# An antibody Fv against phage protein p17

The target was putative protein p17 from Acyrthosiphon pisum secondary endosymbiont phage 1.

Target sequence: MMVSKKKMGRPSKLTVSLEKAKAYLMGEYKTVGDVVPNIAGLACYLNISRSTIYEWSSSSNVEFSDIVEGILALQENKLLNSGLKGEFNPTITKLMLSKHGYADKQETELSGKAGGAIKTDNKISIEFIGIPQRESAN

Starting Fv, heavy chain (HC) and light chain (LC): VH: EVQLVESGGGLVQPGGSLKLSCAASGFEVMFATMNWVRQAPGKGLEWVARITNIFYNSDTYYADSVKDRFTISRDDSKNTAYLQMNNLKTEDTAVYYCARDREYPGRYFEYWGQGTLVTVSS VL: QTVVTQEPSLTVSPGGTVTLTCGSSTGAVTDGNYANWVQQKPGQAPRGLIGSTGNRLSGTPARFSGSLLGGKAALTLSGVQPEDEAEYYCLLFYSGVYVFGGGTKLTVL

Co-folded model of the target and the binder:
């Protein structure tokens, strides 16, 4: 018996995963114990590989790539704000911010206690210098 | 399929006001950075205004030529971006395009609308 | 006032190679300016070709390449086709705002 006009091409794994990815970004990352949303956390939440996430982000599916961009934006925002407040580990925060295009302008690092108090006399700044082009993995 | 459709253009007198709409489909505008770009007759492109996605706090940016007269906004329930144009001048006469850029992994003006004509004339 | 400068016009033969440039009045163009290249044919809406200096958008032919060259953004067309006759705009990013160049009219003869 065939002829059934049932939908073939039923929802791809990408289509089903889109709603879960949106939920992760909009708050479920907290409920699964992630301090900030992140790509590895999304991969675990969706039960897929990171390479699949990057593949879907480079596809013509604008909605999934928008979710990935939102994860990275929210992560950056939280790292900046909680890092400035001294709520996050300063070493990890600096490392993660470097992946968002921030760098120490003068080879003098942020140094200081908990939260990166800047030493002195001349100036040390964190400046946005551009997001490194990521390399695809597979 | 992504589409951007501008509307609300027309003829208006100097000093008047007009509100342009950019209806989006194929994505949610609250997750996108939206721009207005204009082109005066026979002239080049001029960037006008930008509103960031909600994760960058929906911050707004304006060209100096329109600052304090134009306001970009977004209505997420209608999936539509807007350009409120006040105190219009004859030099605001242009085709107004809606465009989205992408902030990750860089900045790309990837989708454009067809444009809507605004004519400011006595 | 920031000014983005492009050649007003360039001419190239079919099959030839041409490079359009995009300079900034503020100094050298860098990856932090995220140079975009936008094509516009007469009577049509603009179309994005290149973003973030050298990344082709979907549907951009491989004969278009973007780079930084001598402190400017550059768009190189190799093996130019007659349908490439258009106006090409450079767009640079400065701390939240964009500035277009004046556009380059490319004539294919």
């Amino acid at each position: 018996m065939m002829v059934s006009k049932k939908k073939m091409g039923r929802p791809s794994k990408l289509t089903v995963s889109l709603e879960k990815a949106k939920a992760y970004l909009m708050g479920e990352y907290k409920t699964v114990g992630d301090v900030v949303p992140n790509i590895a956390g999304l991969a675990c939440y969706l039960n897929i590989s990171r390479s699949t996430i990057y593949e879907w982000s480079s596809s013509s599916n604008v909605e999934f790539s928008d979710i990935v961009e939102g994860i990275l934006a929210l992560q950056e925002n939280k790292l900046l704000n909680s890092g400035l407040k001294g709520e996050f580990n300063p070493t990890i925060t600096k490392l993660m911010l470097s992946k968002h295009g921030y760098a120490d302008k003068q080879e003098t690092e942020l140094s200081g206690k908990a939260g990166g108090a800047i030493k002195t006399d001349n100036k040390i700044s964190i400046e946005f210098i551009g997001i490194p082009q990521r390399e695809s993995a597979n | 399929e992504v589409q951007l459709v501008e509307s609300g253009g027309g003829l208006v007198q100097p000093g008047g006001s007009l509100k342009l709409s950019c209806a989006a489909s194929g994505f949610e505008v609250m997750f996108a950075t939206m721009n207005w770009v204009r082109q005066a007759p026979g002239k080049g492109l001029e960037w006008v205004a930008r509103i960031t996605n909600i994760f960058y706090n929906s911050d707004t940016y304006y060209a100096d030529s329109v600052k304090d007269r134009f306001t970009i906004s977004r209505d997420d329930s209608k999936n539509t971006a807007y350009l409120q144009m006040n105190n219009l001048k004859t030099e605001d006469t242009a085709v107004y395009y809606c465009a989205r850029d992408r902030e990750y992994p860089g900045r790309y003006f990837e989708y454009w609308g067809q444009g809507t004509l605004v004519t400011v004339s006595s | 006032q920031t000014v983005v400068t492009q050649e007003p016009s360039l001419t190239v033969s079919p099959g030839g190679t041409v490079t359009l440039t995009c300079g900034s009045s503020t100094g050298a163009v860098t990856d932090g300016n995220y140079a975009n290249w936008v094509q516009q044919k007469p009577g049509q809406a603009p179309r994005g070709l290149i973003g973030s200096t050298g990344n082709r958008l979907s549907g951009t032919p491989a004969r278009f390449s973007g780079s930084l060259l001598g402190g400017k953004a550059a768009l190189t067309l190799s093996g130019v086709q007659p349908e490439d006759e258009a106006e090409y705009y450079c767009l640079l990013f400065y701390s939240g705002v964009y500035v277009f160049g004046g556009g380059t009219k490319l004539t294919v003869l």

The site was mostly helical. It combined a nonpolar patch (L25, M26, I67, G70, A73 and L74) with the acidic residues D66, E69 and E76, and extended to a segment around F128 and Q133. In the starting design, HC F31 and F55 covered the patch, while HC R100 and R102 formed salt bridges to the acidic surface.

Binder residues are marked HC or LC and numbered sequentially along each chain, not by an antibody scheme. All structures and binding effects were model predictions, and experiments might show otherwise. Each step was compared with the parent sequence, meaning the best design up to that point.

## 1. HC R102K/Y104R

Given HC R102K/Y104R, the binder was predicted to bind about as well as before, and the parent sequence was retained. Lysine at HC 102 kept the hydrogen bond to target S65 but lost the salt bridges to target D66 and E69. Arginine at HC 104 preserved the tyrosine's packing against target E69 and L72, and also reached target I131, paired with E76 and hydrogen-bonded to H100. Gains and losses may have cancelled.

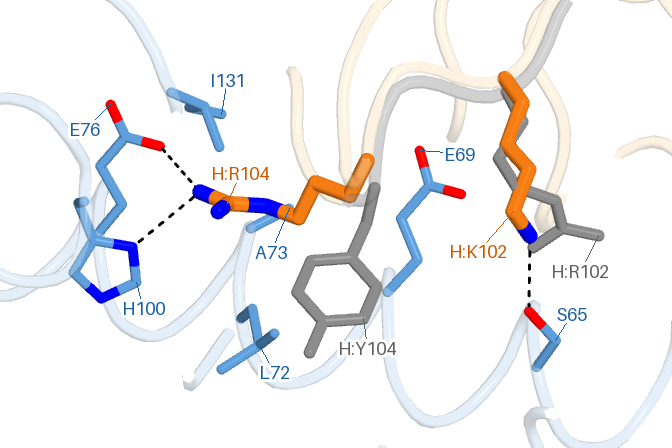
HC R102K/Y104R near target S65, E69, E76 and H100, with old side chains in gray, new ones in orange and target residues in blue. These views use one predicted model apiece and draw its polar contacts as dashes; the text follows the consensus of the predictions, so the two can differ.

## 2. HC Y104V

What HC Y104V produced in the model was essentially unaltered binding, and it was not kept. Valine gave up the ring's contact with target L72, but lay against target E69 and R134 and made a backbone hydrogen bond to E69. The pose shifted, drawing HC F55 off target A73 and L74. An aromatic ring at HC 104 appeared dispensable.

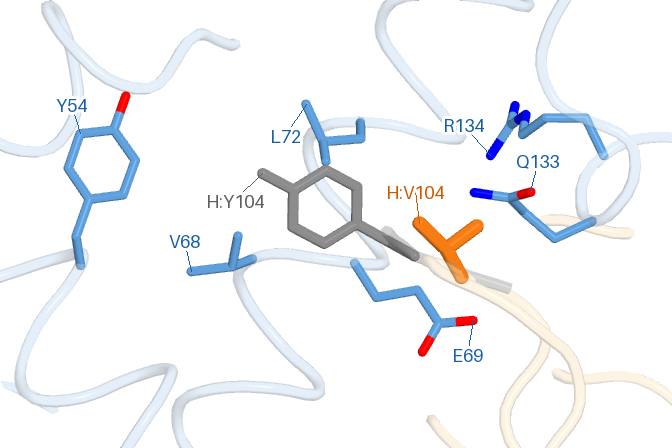
HC Y104V with target V68, E69, L72 and R134.

## 3. HC E103D/Y104R

The prediction for HC E103D/Y104R was little change in binding, so the parent sequence stood. The backbone hydrogen bond between HC 103 and target E69 disappeared, leaving the shorter aspartate without a steady partner. HC R104 again engaged target E76 and H100. Although its charge suited that surface, neither pair containing it brought a net gain.

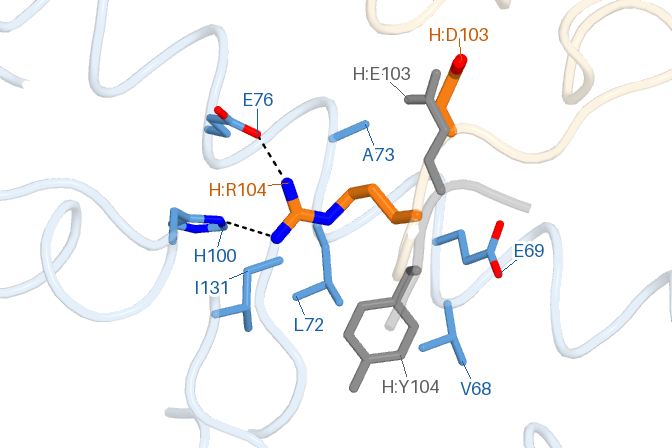
HC E103D/Y104R with target E69, L72, E76 and H100.

## 4. HC N57S

With HC N57S, the binder was expected to bind about as tightly, and the replacement was set aside. This CDR-H2 asparagine had only grazed target N77, and the smaller serine made no lasting contact. The amide probably contributed little from the rim of the interface.

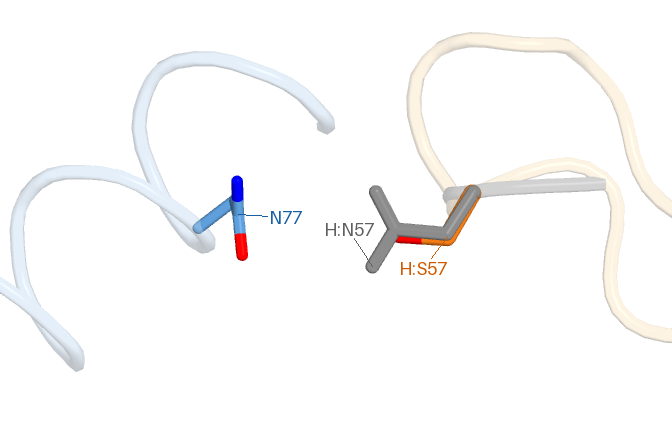
HC N57S with target N77.

## 5. HC F27R

Given HC F27R, the binder was predicted to bind worse, and the replacement was dropped. The CDR-H1 phenylalanine had skimmed target V62, E63 and D66, whereas arginine rested on V62 and formed a salt bridge with D66. However, the pose moved, separating HC V2, F31 and F55 from target V62, M26 and A73, respectively. It also brought like charges together: HC D59 near target D121, and HC R107 near target K113. These costs plausibly outweighed the new ion pair.

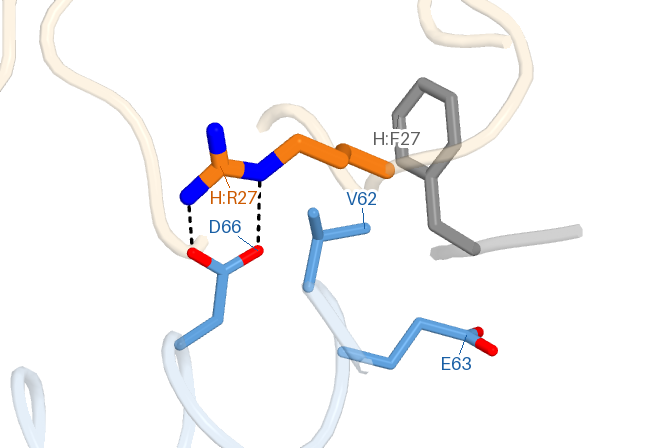
HC F27R with target V62, E63 and D66.

## 6. HC E103L/Y104I

HC E103L/Y104I left computed binding much the same and was not carried forward. Leucine retained the backbone hydrogen bond to target E69, an interaction that needs no polar side chain on the binder. Isoleucine made another to E69 and nestled against target V68, E69 and L72. Elsewhere, HC Y111 left target V62. This part of CDR-H3 seemed to tolerate aliphatic residues without benefiting from them.

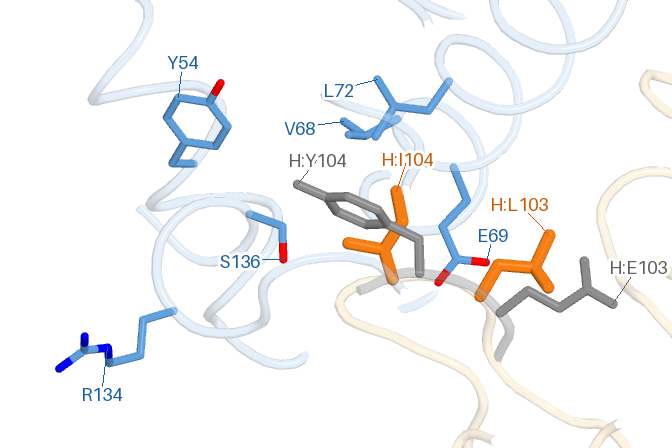
HC E103L/Y104I with target V68, E69 and L72.

## 7. HC F27R/F55S

For HC F27R/F55S, the model indicated impaired binding, and neither replacement was kept. HC R27 again paired with target D66 in a shifted pose, and HC V2 and F31 again lost target V62 and M26. Serine at HC 55 stayed against target A73 and L74 and gained hydrogen bonds involving target G70 and N77, but no longer reached L25. Removing a ring from a nonpolar patch may have been costly, but HC F27R was unfavorable alone, so the serine's share remained unclear.

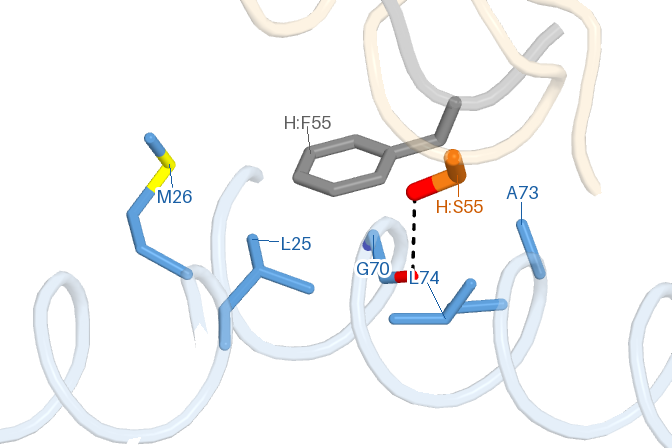
HC F55S with target L25, M26, G70, A73 and L74.

## 8. HC Y111V

With HC Y111V, the binder was expected to bind slightly less tightly, so tyrosine stayed. Its ring had leaned on target V62, which valine was apparently too short to reach. HC E103 and Y104 also lost contacts with target E69, suggesting that the tyrosine helped to seat the rest of CDR-H3.

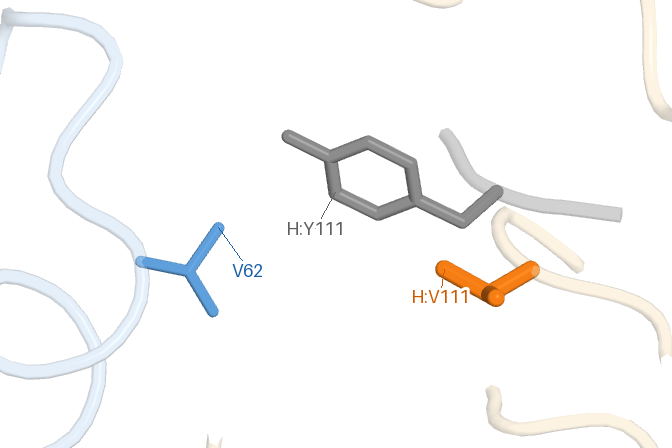
HC Y111V with target V62.

## 9. HC P105Q

Given HC P105Q, the binder was predicted to bind slightly better, and this variant became the parent sequence. Proline had brushed target I131 and Q133, and glutamine only brushed Q133, so local contacts did not explain the gain. Removing proline's backbone constraint may have let CDR-H3 settle differently. The pose did shift, and HC E28 no longer sat close to the similarly charged target E63.

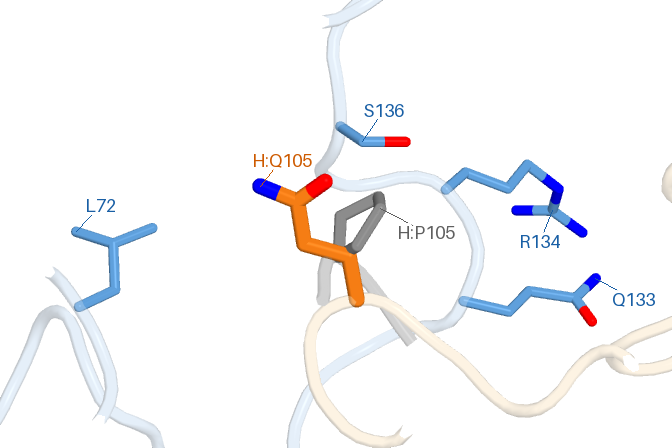
HC P105Q with target L72, Q133, R134 and S136.

## 10. HC M30R

What HC M30R produced was tighter predicted binding, and it joined HC P105Q in the parent sequence. The CDR-H1 methionine had made glancing contact with target K22 and M26, and arginine did so only with M26. The pose moved, and HC F31 came away from target K22. No new salt bridge appeared, and the contacts left the improvement unexplained.

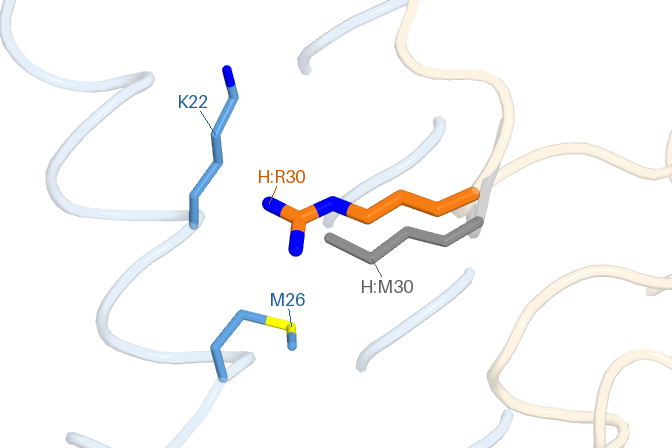
HC M30R with target K22 and M26.

## 11. HC Q105K

The model returned roughly unaltered binding for HC Q105K, and glutamine was retained. In the current parent sequence, it hydrogen-bonded to the backbone of target K99 and lay against target I131. In a shifted pose, lysine instead met target P132 and S136, hydrogen-bonding to the latter. One long polar side chain seemed to serve about as well as the other, through different partners.

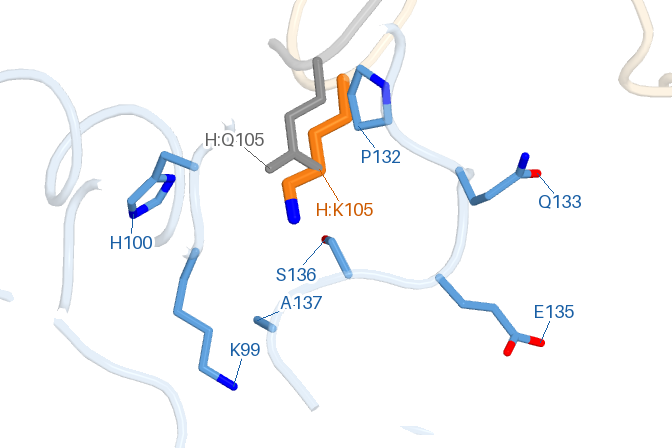
HC Q105K with target K99, P132, Q133 and S136.

## 12. HC D101N/E103T

With HC D101N/E103T, the binder was expected to bind more tightly, and both replacements entered the parent sequence. HC 101 had no stable target contact before or after, and HC E103 had by now lost its own. Threonine hydrogen-bonded to target D66, fitted against target E69 and restored the backbone hydrogen bond to it. As the pose adjusted, HC F55, Y56 and Y104 gained hydrogen bonds to target N77, E76 and E69, respectively.

A small hydroxyl-bearing residue can donate a hydrogen bond to a carboxylate, and removing two negative charges probably eased the approach to an acidic helix. Neither replacement was tried alone, so the credit belonged to the pair.

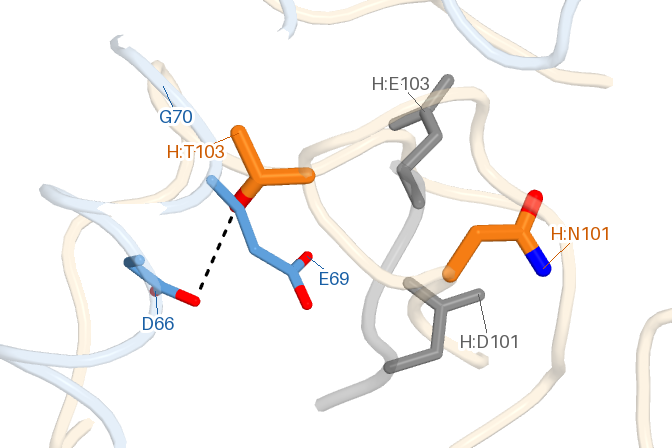
HC D101N/E103T with target D66, E69 and G70.

## 13. HC T52V

Given HC T52V, the binder was predicted to bind worse, and threonine remained. Neither residue at this CDR-H2 position touched the target steadily. Yet exchanging a hydroxyl for a methyl group shifted the pose: HC T103 lost its hold on target D66 and E69, and HC E28 again approached target E63. The hydroxyl may have supported the loop's shape from within the antibody.

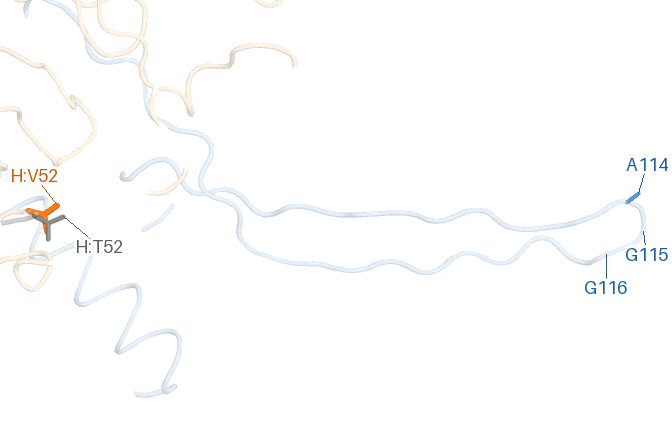
HC T52V with target A114, G115 and G116.

## 14. LC N55Q

LC N55Q produced about the same modelled binding and was not adopted. The longer CDR-L2 amide kept the hydrogen bond to the backbone of target Q133 but lost the packing against that residue. In the shifted pose, LC S58 gained a backbone hydrogen bond with target S136, while HC Q105 stopped packing against target E76. The exchange appeared roughly even.

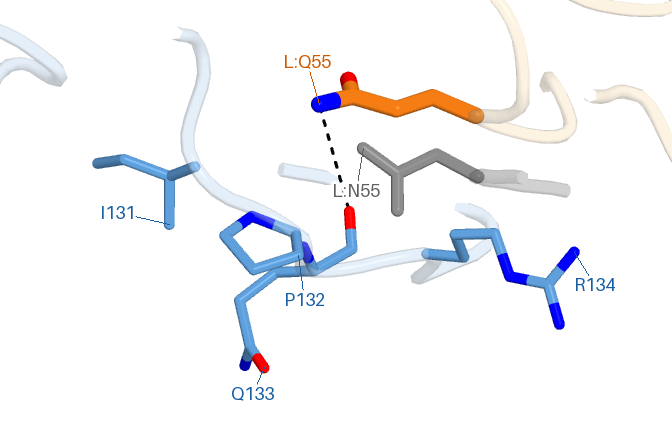
LC N55Q with target I131, P132, Q133 and R134.

## The resulting design and the target's preferences

The best design came from step 12 and carried HC M30R/D101N/E103T/P105Q. It was predicted to bind far better than the starting Fv, and its interface was modelled with confidence.

Final sequence: VH: EVQLVESGGGLVQPGGSLKLSCAASGFEVRFATMNWVRQAPGKGLEWVARITNIFYNSDTYYADSVKDRFTISRDDSKNTAYLQMNNLKTEDTAVYYCARNRTYQGRYFEYWGQGTLVTVSS VL: QTVVTQEPSLTVSPGGTVTLTCGSSTGAVTDGNYANWVQQKPGQAPRGLIGSTGNRLSGTPARFSGSLLGGKAALTLSGVQPEDEAEYYCLLFYSGVYVFGGGTKLTVL

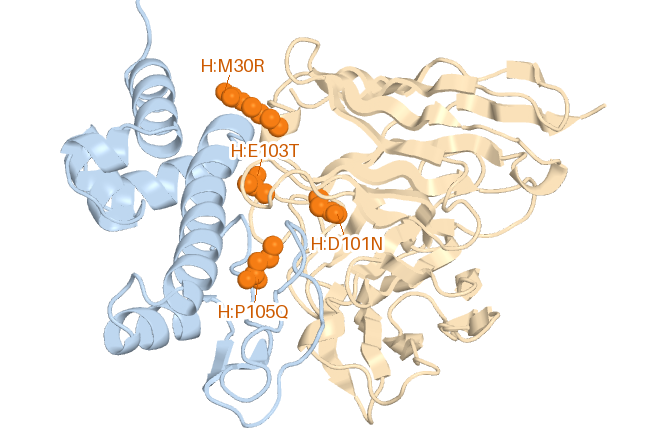
The whole final complex, with the target in pale blue, the binder in pale orange and side chains that differ from the start as orange spheres.

The predictions favored a binder that covered the target's nonpolar surfaces with large hydrophobic side chains. HC F31, I54 and F55 gathered around target M26, HC V2 and Y111 met target V62, and LC Y34 met target F128. Polar contacts flanked these, joining HC E28 to target K22 and LC N55 to target Q133.

Along the acidic helix, the favored arrangement combined positive charges with neutral hydrogen-bond donors. HC R100 and R102 paired with target D66 and E69, HC T103 engaged both, and HC Y56 and Q105 bonded to target E76. The models preferred asparagine and threonine together at HC 101 and 103, arginine at HC 30 for reasons that stayed unclear, and, slightly, a long polar residue over proline at HC 105. HC 104 accepted aromatic, aliphatic and basic side chains in the combinations tried.

The predictions argued against arginine at HC 27, valine at HC 52 and, more mildly, valine at HC 111. Each disturbed contacts beyond its own position, and even an added salt bridge did not appear to compensate for a poorer fit elsewhere.